# Fitting a nanobody to a DUF1659 domain

The surface covered here is one face of a helix, together with the neighbouring loop and strands, on a DUF1659 domain-containing protein from Halalkalibacter oceani. The binder is a nanobody whose three variable loops are CDR1, CDR2 and CDR3. All structures and outcomes below come from computation, and none from measurement.

Target sequence: MASKNPSTARLSLLLLEENEFGETSIRRSGYPVKIDAEVDALYDISIALSSLSSAPLVDIHLTEESSLA

Starting nanobody: QVQLQESGGGVVGPGGSLRLACAFSGRTDNIKIAAWFRQTPGEERDFVAAILWSDGLTSYGDFVEGRFTITRDNAKNTVNLQMNFLKPEDTADYYCAANERPGNRRRSAYWGQGTQVTVSS

A model of the two together, with the target as the first chain:
Amino acid sequence: MASKNPSTARLSLLLLEENEFGETSIRRSGYPVKIDAEVDALYDISIALSSLSSAPLVDIHLTEESSLA
Amino acid sequence: QVQLQESGGGVVGPGGSLRLACAFSGRTDNIKIAAWFRQTPGEERDFVAAILWSDGLTSYGDFVEGRFTITRDNAKNTVNLQMNFLKPEDTADYYCAANERPGNRRRSAYWGQGTQVTVSS
Repeated sequence: MASKNPSTARLSLLLLEENEFGETSIRRSGYPVKIDAEVDALYDISIALSSLSSAPLVDIHLTEESSLA
Repeated sequence: QVQLQESGGGVVGPGGSLRLACAFSGRTDNIKIAAWFRQTPGEERDFVAAILWSDGLTSYGDFVEGRFTITRDNAKNTVNLQMNFLKPEDTADYYCAANERPGNRRRSAYWGQGTQVTVSS
């Protein structure tokens, strides 16, 4: 009988950067988080973390990995 | 506005401990987040740790591996980084940062001047 065991969780903040020529690109900033954090807390810390950058936040991704055993 | 002052850096042997402090002054009522970053010459700043003001949720960079702890002291208006089991790779300038708002405004985060941590082998 197999089980699914959460092992890691990571927030990715996608930030819109613009160079001096007006060209845009997406910079990804990754932040490990604990696997049982509440979604509202994850959203709040993502918004707060984005405020440490001058680049606008475009999106927030949560990636979770699990092992099978 | 808000001023940040780091302290606690120094020289320590491998496996040693240091406690960094970031003291906030000025208009601190609206701080939403504080964080520590580190930088070695010629590299971009690496994320070390962050703490959310509202509920104390923390995040740590992958290289921390459970060795550092960020804490907040509301009464003293400080954010501290306890660093244990230090390695030579942890040698860097450590900067604290904070901001009041989400990044939907053109306001830069507040940064301190940095404090040097050196782990000699």

Numbering runs sequentially along each chain, without an antibody numbering scheme. Every edit is in the binder, and each candidate is built from and compared with the incumbent, the best design so far.

## The helix around target A41 and D44

Does K32W+E100L make this nanobody a better binder?

Prediction: Yes, it does, and the pair is carried forward. The starting design cannot be placed reliably on the target. Now W32 in CDR1 rests against target I47 and A48 and hydrogen-bonds to target D44, as suits a broad ring with an NH group. L100 in CDR3 makes no lasting contact. The tryptophan is the visible contributor, but neither edit is tested alone.

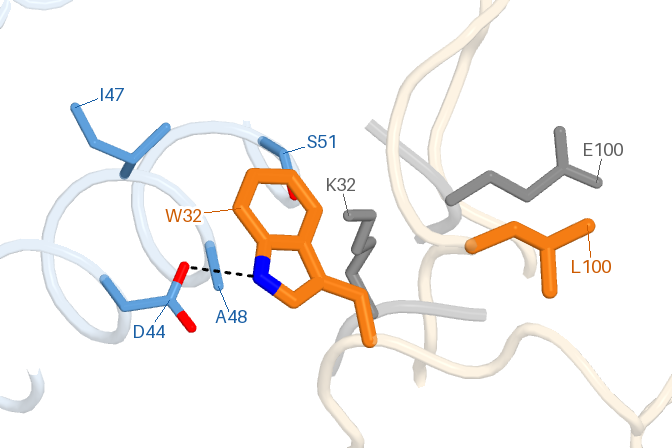
K32W+E100L beside target D44, I47, A48 and S51, with old side chains gray, new ones orange and target residues blue. In every panel, a dashed line is a polar contact in that particular model; only those that persist from model to model count as bonds in the text.

What's the binding verdict on D55Q?

Prediction: Favorable, with stronger binding expected, so Q55 joins the incumbent. In CDR2, D55 only grazes target A41, whereas glutamine settles against it. The longer side chain probably reaches the alanine more easily, and shedding a negative charge may help near the acidic target D40 and D44.

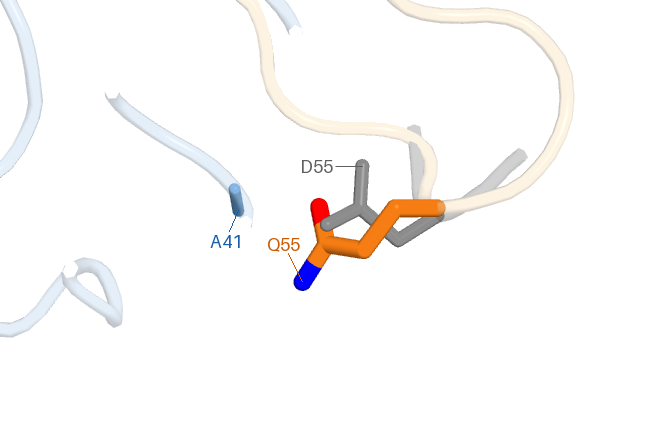
D55Q beside target A41.

If L57F were adopted, would it be worth keeping for binding purposes?

Prediction: No, modelled binding declines, and L57 stays. This CDR2 leucine lies against target K34, A41, L42 and I45. Phenylalanine keeps L42 and I45 and reaches A37, but gives up K34 and A41, while binder Q55 also loses A41. The rigid ring seems to fit this hydrophobic patch less well and to unsettle its neighbour.

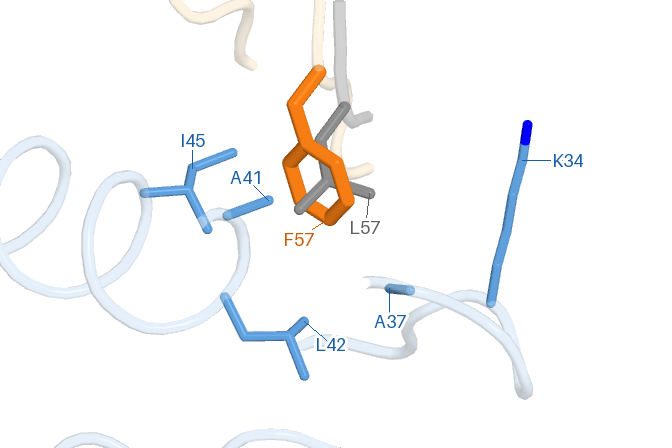
L57F among target K34, A37, A41, L42 and I45.

Would L52V hurt how this binder sticks to the target?

Prediction: Yes, it is predicted to hurt badly, and it is discarded. Binder L52, in CDR2, nestles against target D44 and I45. With valine, no dependable binding arrangement emerges. Valine is also hydrophobic, but it is shorter and branches next to the backbone, so reach and shape appear to matter here.

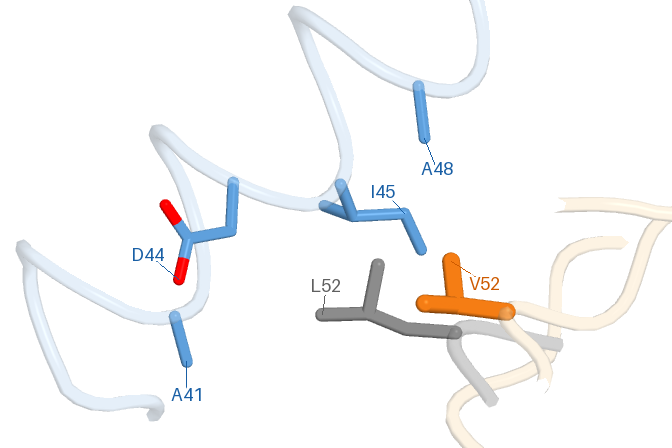
L52V near target A41, D44, I45 and A48.

Verdict on Q55R?

Prediction: Neutral in the model, so the incumbent keeps Q55. Arginine preserves the contact with target A41 and extends to target D40, without a salt bridge appearing. Since glutamine and arginine fare alike and both follow an improvement over aspartate, the position may simply need a longer side chain that is not acidic.

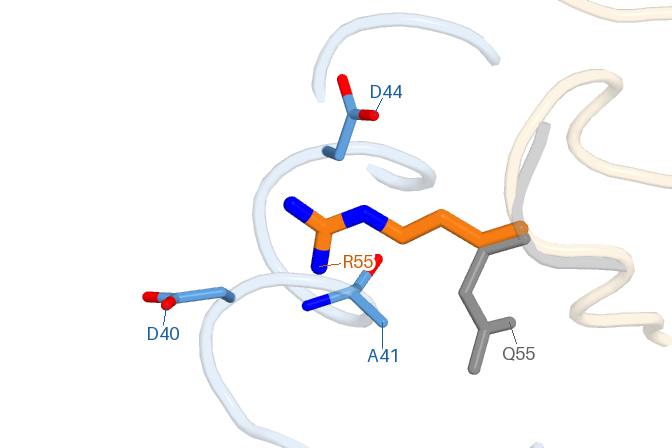
Q55R beside target D40, A41 and D44.

## The helix from target I45 to L52

Does A50M+T58N reduce the binder's affinity for the target?

Prediction: Yes, computed affinity seems to decrease, and neither CDR2 edit is kept. Methionine turns A50's faint touch on target L49 into real packing, while asparagine loses T58's light contact with target P32 and V33. Elsewhere, binder W32 loses its hydrogen bond to target D44, binder L52 leaves that same residue, and binder Q55 leaves target A41. A local gain may come at the cost of the wider fit, though either edit could be responsible.

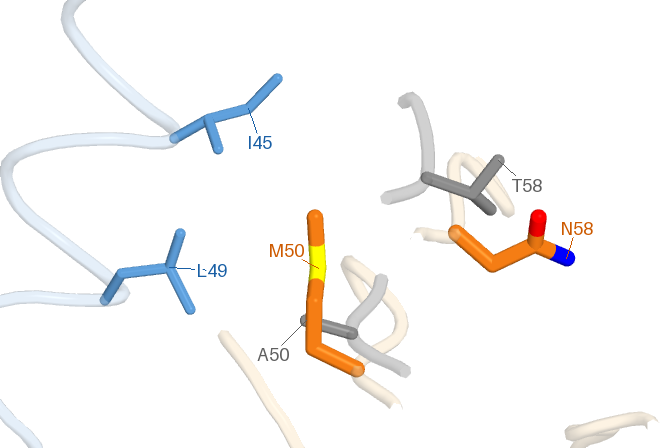
A50M+T58N with target I45 and L49.

Does I33L make this nanobody a better binder?

Prediction: Yes, it does, and L33 enters the incumbent. In CDR1, isoleucine contacts target A48, L49 and L52; leucine holds these and adds target I45. Binder L52 gains target A41, and binder N99 gains a hydrogen bond to the backbone of target A48 and contact with target L52.

The price is binder W32's hydrogen bond and binder R101's salt bridge, both to target D44. Moving the side chain's branch outward apparently seats the binder better on the helix, outweighing those polar links.

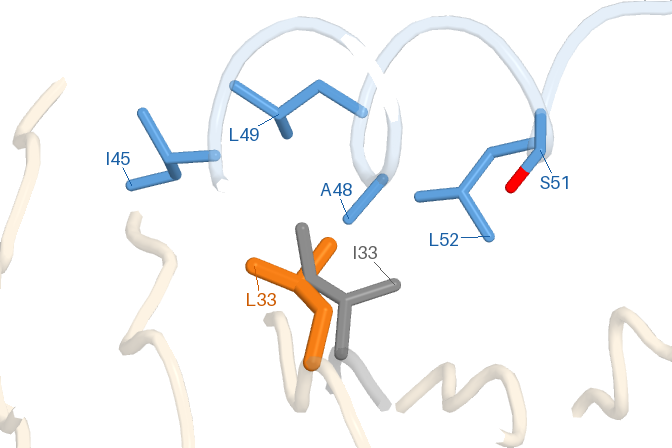
I33L against target I45, A48, L49, S51 and L52.

What's the binding verdict on L52T+A97G?

Prediction: Unfavorable, with much weaker binding expected, so both are dropped. In the incumbent, binder L52 covers target A41, D44 and I45, and A97 in CDR3 meets target L52. The candidate has no trustworthy placement. Threonine is shorter and more polar, and glycine removes a methyl group, so each plausibly strips away packing; their effects cannot be separated.

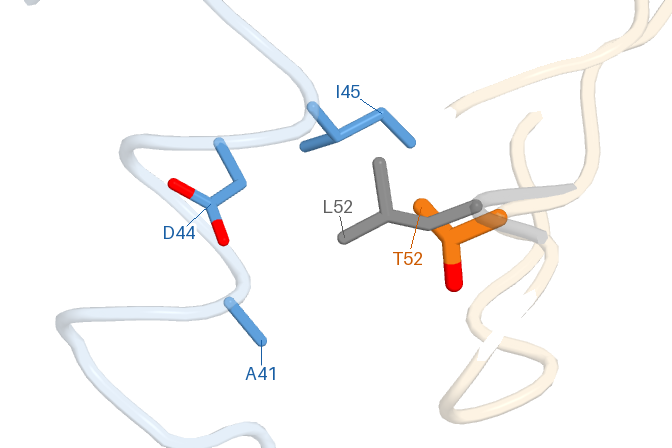
L52T near target A41, D44 and I45.

If L52W were adopted, would it be worth keeping for binding purposes?

Prediction: No, modelled binding declines sharply, and leucine stays. Its contacts with target A41, D44 and I45 give way to a complex the model cannot settle. With both the smaller valine and the larger tryptophan faring so poorly, this spot seems closely matched to leucine's size and shape.

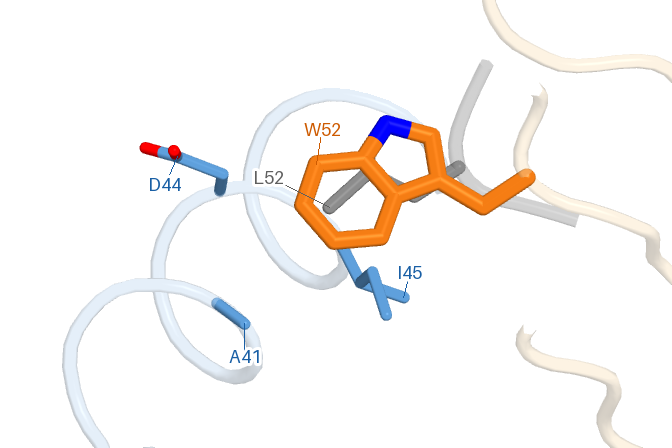
L52W near target A41, D44 and I45.

## The strand edge at target P32 and the adjoining helix

Would S59Y hurt how this binder sticks to the target?

Prediction: Yes, it is predicted to hurt severely, and it is set aside. S59 in CDR2 hydrogen-bonds to the backbone of target P32. With tyrosine, the binder's position becomes uncertain. Tyrosine also has a hydroxyl, but at the far end of a large ring, which probably cannot fit where serine approaches the backbone so closely.

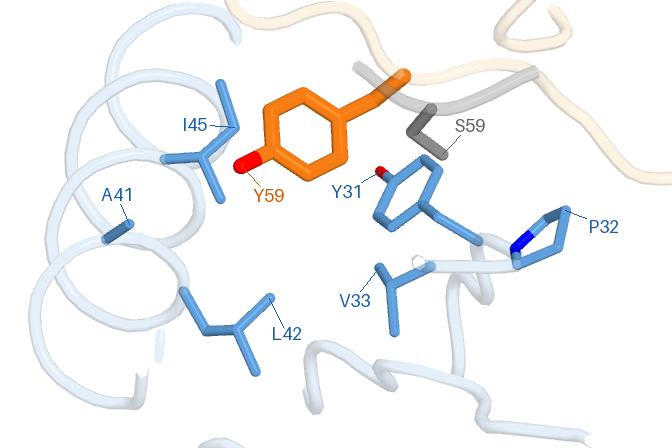
S59Y near target Y31, P32, V33 and I45.

Verdict on T58N+S59D?

Prediction: Strongly detrimental in the model, so the incumbent stands. T58's slight touch on target P32 and V33 and S59's backbone hydrogen bond give way to no reliable arrangement. Aspartate is fairly small, but it is charged and normally cannot donate a hydrogen bond, which may suit the strand edge poorly. T58N also appears in an earlier losing pair, so the blame stays unassigned.

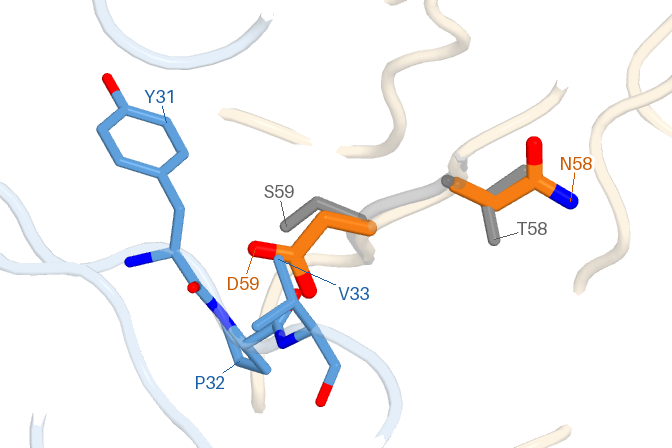
T58N+S59D laid onto the incumbent's pose, near target Y31, P32 and V33.

Does L33V+A97P reduce the binder's affinity for the target?

Prediction: Yes, computed affinity seems to fall steeply, and neither edit is retained. Binder L33 spans target I45, A48, L49 and L52, with binder A97 also meeting that last residue. The candidate cannot be docked with confidence. Valine may fall short of the helix, and proline may distort the base of CDR3; either could be enough.

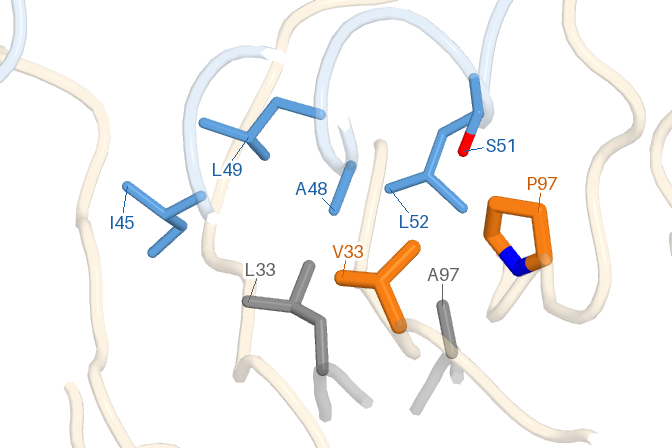
L33V+A97P near target I45, A48, L49, S51 and L52.

## The two ends of the helix face

Does N99K make this nanobody a better binder?

Prediction: No, a worse one, and the incumbent is unchanged. N99 in CDR3 hydrogen-bonds to target S51 and the backbone of target A48, and leans on target L52. Lysine still bonds to S51 and lies against it, but loses the other interactions, and binder A109 also parts from target L52. The long chain probably holds the loop away from the helix.

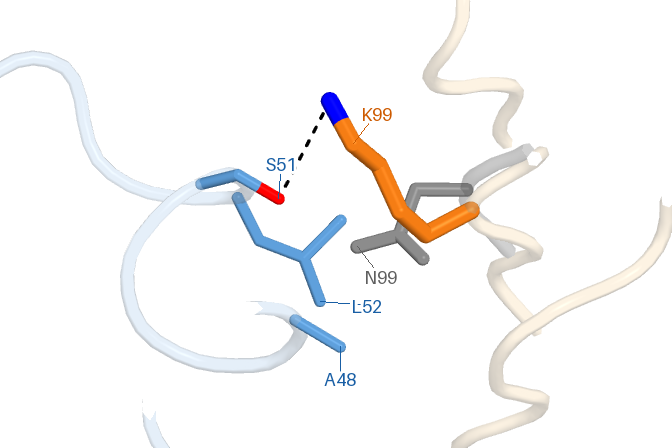
N99K beside target A48, S51 and L52.

What's the binding verdict on L57F, now that the incumbent carries L33?

Prediction: Unfavorable, with far weaker binding expected, so L57 remains. The leucine now touches target A37 as well as K34, A41, L42 and I45, so the contact phenylalanine offered earlier is already supplied. This time the ring leaves no credible pose, perhaps because the reseated interface has less room to adjust.

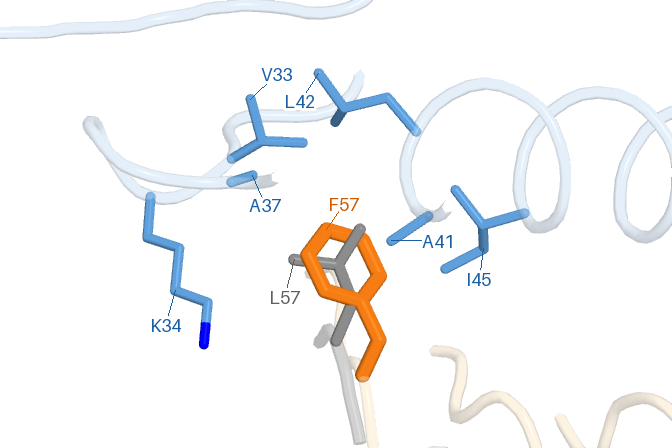
L57F among target V33, K34, A37, A41, L42 and I45.

If L52I+S59F were adopted, would it be worth keeping for binding purposes?

Prediction: No, modelled binding declines drastically, and both are discarded. Binder L52's packing against target A41, D44 and I45 and binder S59's bond to the target P32 backbone yield to an unresolved complex. Isoleucine branches early, like valine, and phenylalanine is bulky, like tyrosine. Each echoes an earlier loss, but neither is isolated here.

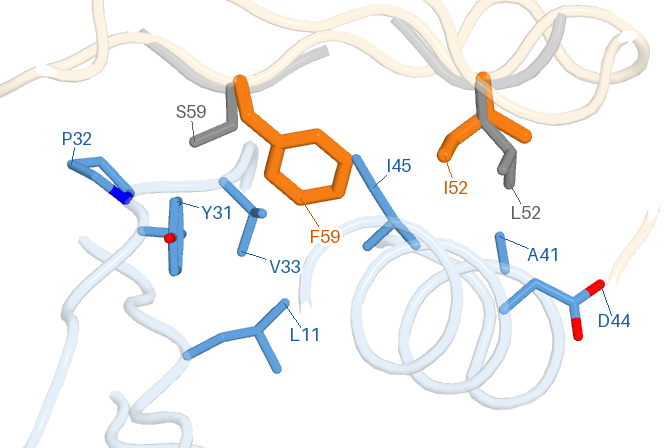
L52I+S59F laid onto the incumbent's pose, near target Y31, P32, A41, D44 and I45.

Would N99S hurt how this binder sticks to the target?

Prediction: No, it should help a great deal, and S99 joins the incumbent. Serine preserves asparagine's hydrogen bonds to target S51 and the target A48 backbone, while trading contact with target L52 for packing against A48. That modest shift does not fully explain so large a gain. A shorter side chain may let CDR3 make the same bonds from closer in.

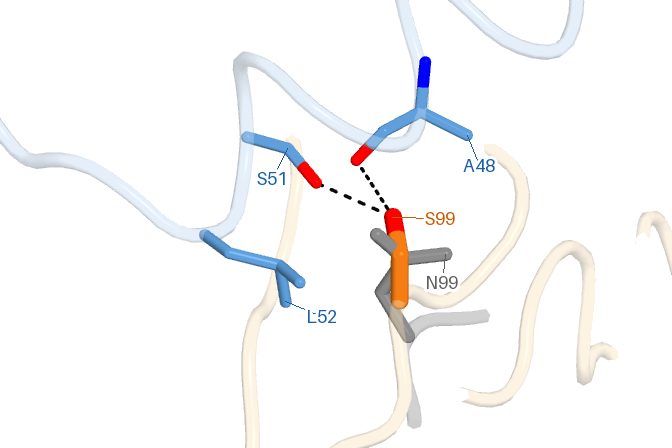
N99S beside target A48, S51 and L52.

Verdict on S99M?

Prediction: Highly detrimental in the model, so serine stays. Methionine lies across target A48, S51 and L52 but makes none of serine's hydrogen bonds. Binder A97 loses target L52, and binder E44, in the framework, loses its salt bridge to target R27. As with lysine, a long side chain forfeits the backbone bond and seems to shift the binder.

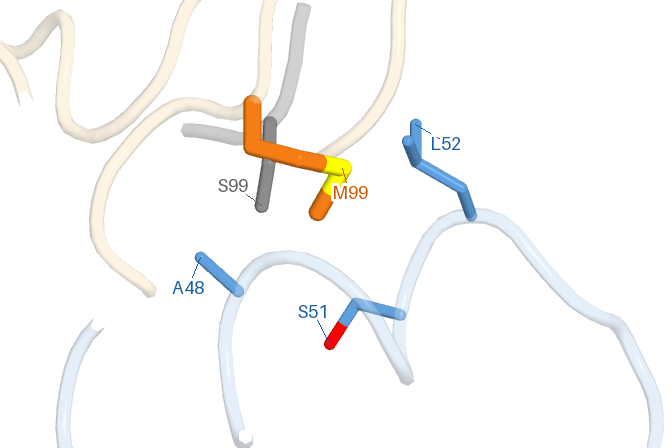
S99M beside target A48, S51 and L52.

Does L33W+S59W reduce the binder's affinity for the target?

Prediction: Yes, computed affinity seems to drop greatly, and the pair is rejected. In the incumbent, L33 fits against target I45, A48 and L49, and S59 bonds to the target P32 backbone. With tryptophans in their place, no convincing complex forms. Crowding is plausible at either site, and the earlier result for S59Y suggests that position 59 alone could account for it.

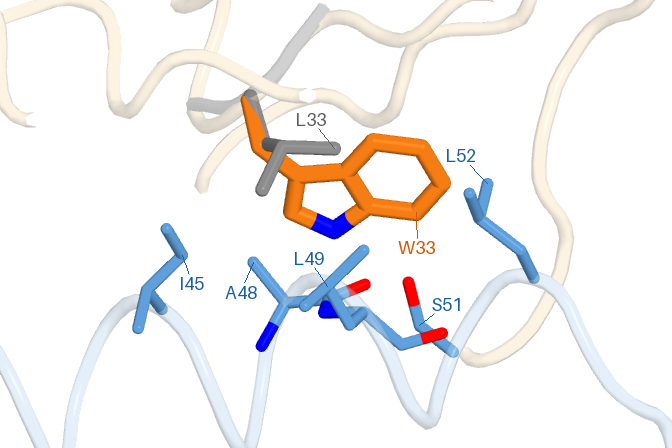
L33W laid onto the incumbent's pose, near target I45, A48, L49, S51 and L52.

## What this target wants from a binder

The best design overall carries K32W+I33L+D55Q+N99S+E100L. It has a confidently modelled interface and is predicted to bind far better than the start.

Final nanobody: QVQLQESGGGVVGPGGSLRLACAFSGRTDNIWLAAWFRQTPGEERDFVAAILWSQGLTSYGDFVEGRFTITRDNAKNTVNLQMNFLKPEDTADYYCAASLRPGNRRRSAYWGQGTQVTVSS

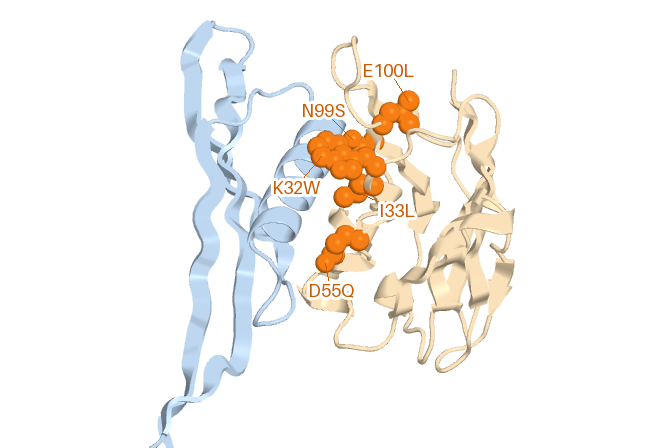
The whole final complex, with the target pale blue, the binder pale orange and side chains that differ from the start as orange spheres.

The predictions favor closely fitted hydrophobic side chains along the target helix. Binder L33, L52 and L57 converge on target I45 and between them cover much of the face from A41 to L49, with leucine the preferred shape at each. Binder W32 lies over target D44, I47 and A48, although its benefit is never separated from that of E100L. At position 55, glutamine or arginine suits target A41 better than aspartate does.

On the flanks, the predictions favor small hydrogen-bonding side chains: binder S59 for the target P32 backbone, and binder S99 for target S51 and the A48 backbone. Other contacts, never tested singly, complete the interface. Binder F37, A97 and A109 surround target L52, binder F47 meets target Y31, and binder E44 and D62 form salt bridges with target R27 and R10, respectively.

The models argue against aromatic rings at binder positions 52, 57 and 59, a shorter side chain at 52, and long ones at 99. An added contact is a poor trade when it costs a backbone hydrogen bond or pulls neighbouring residues off the helix.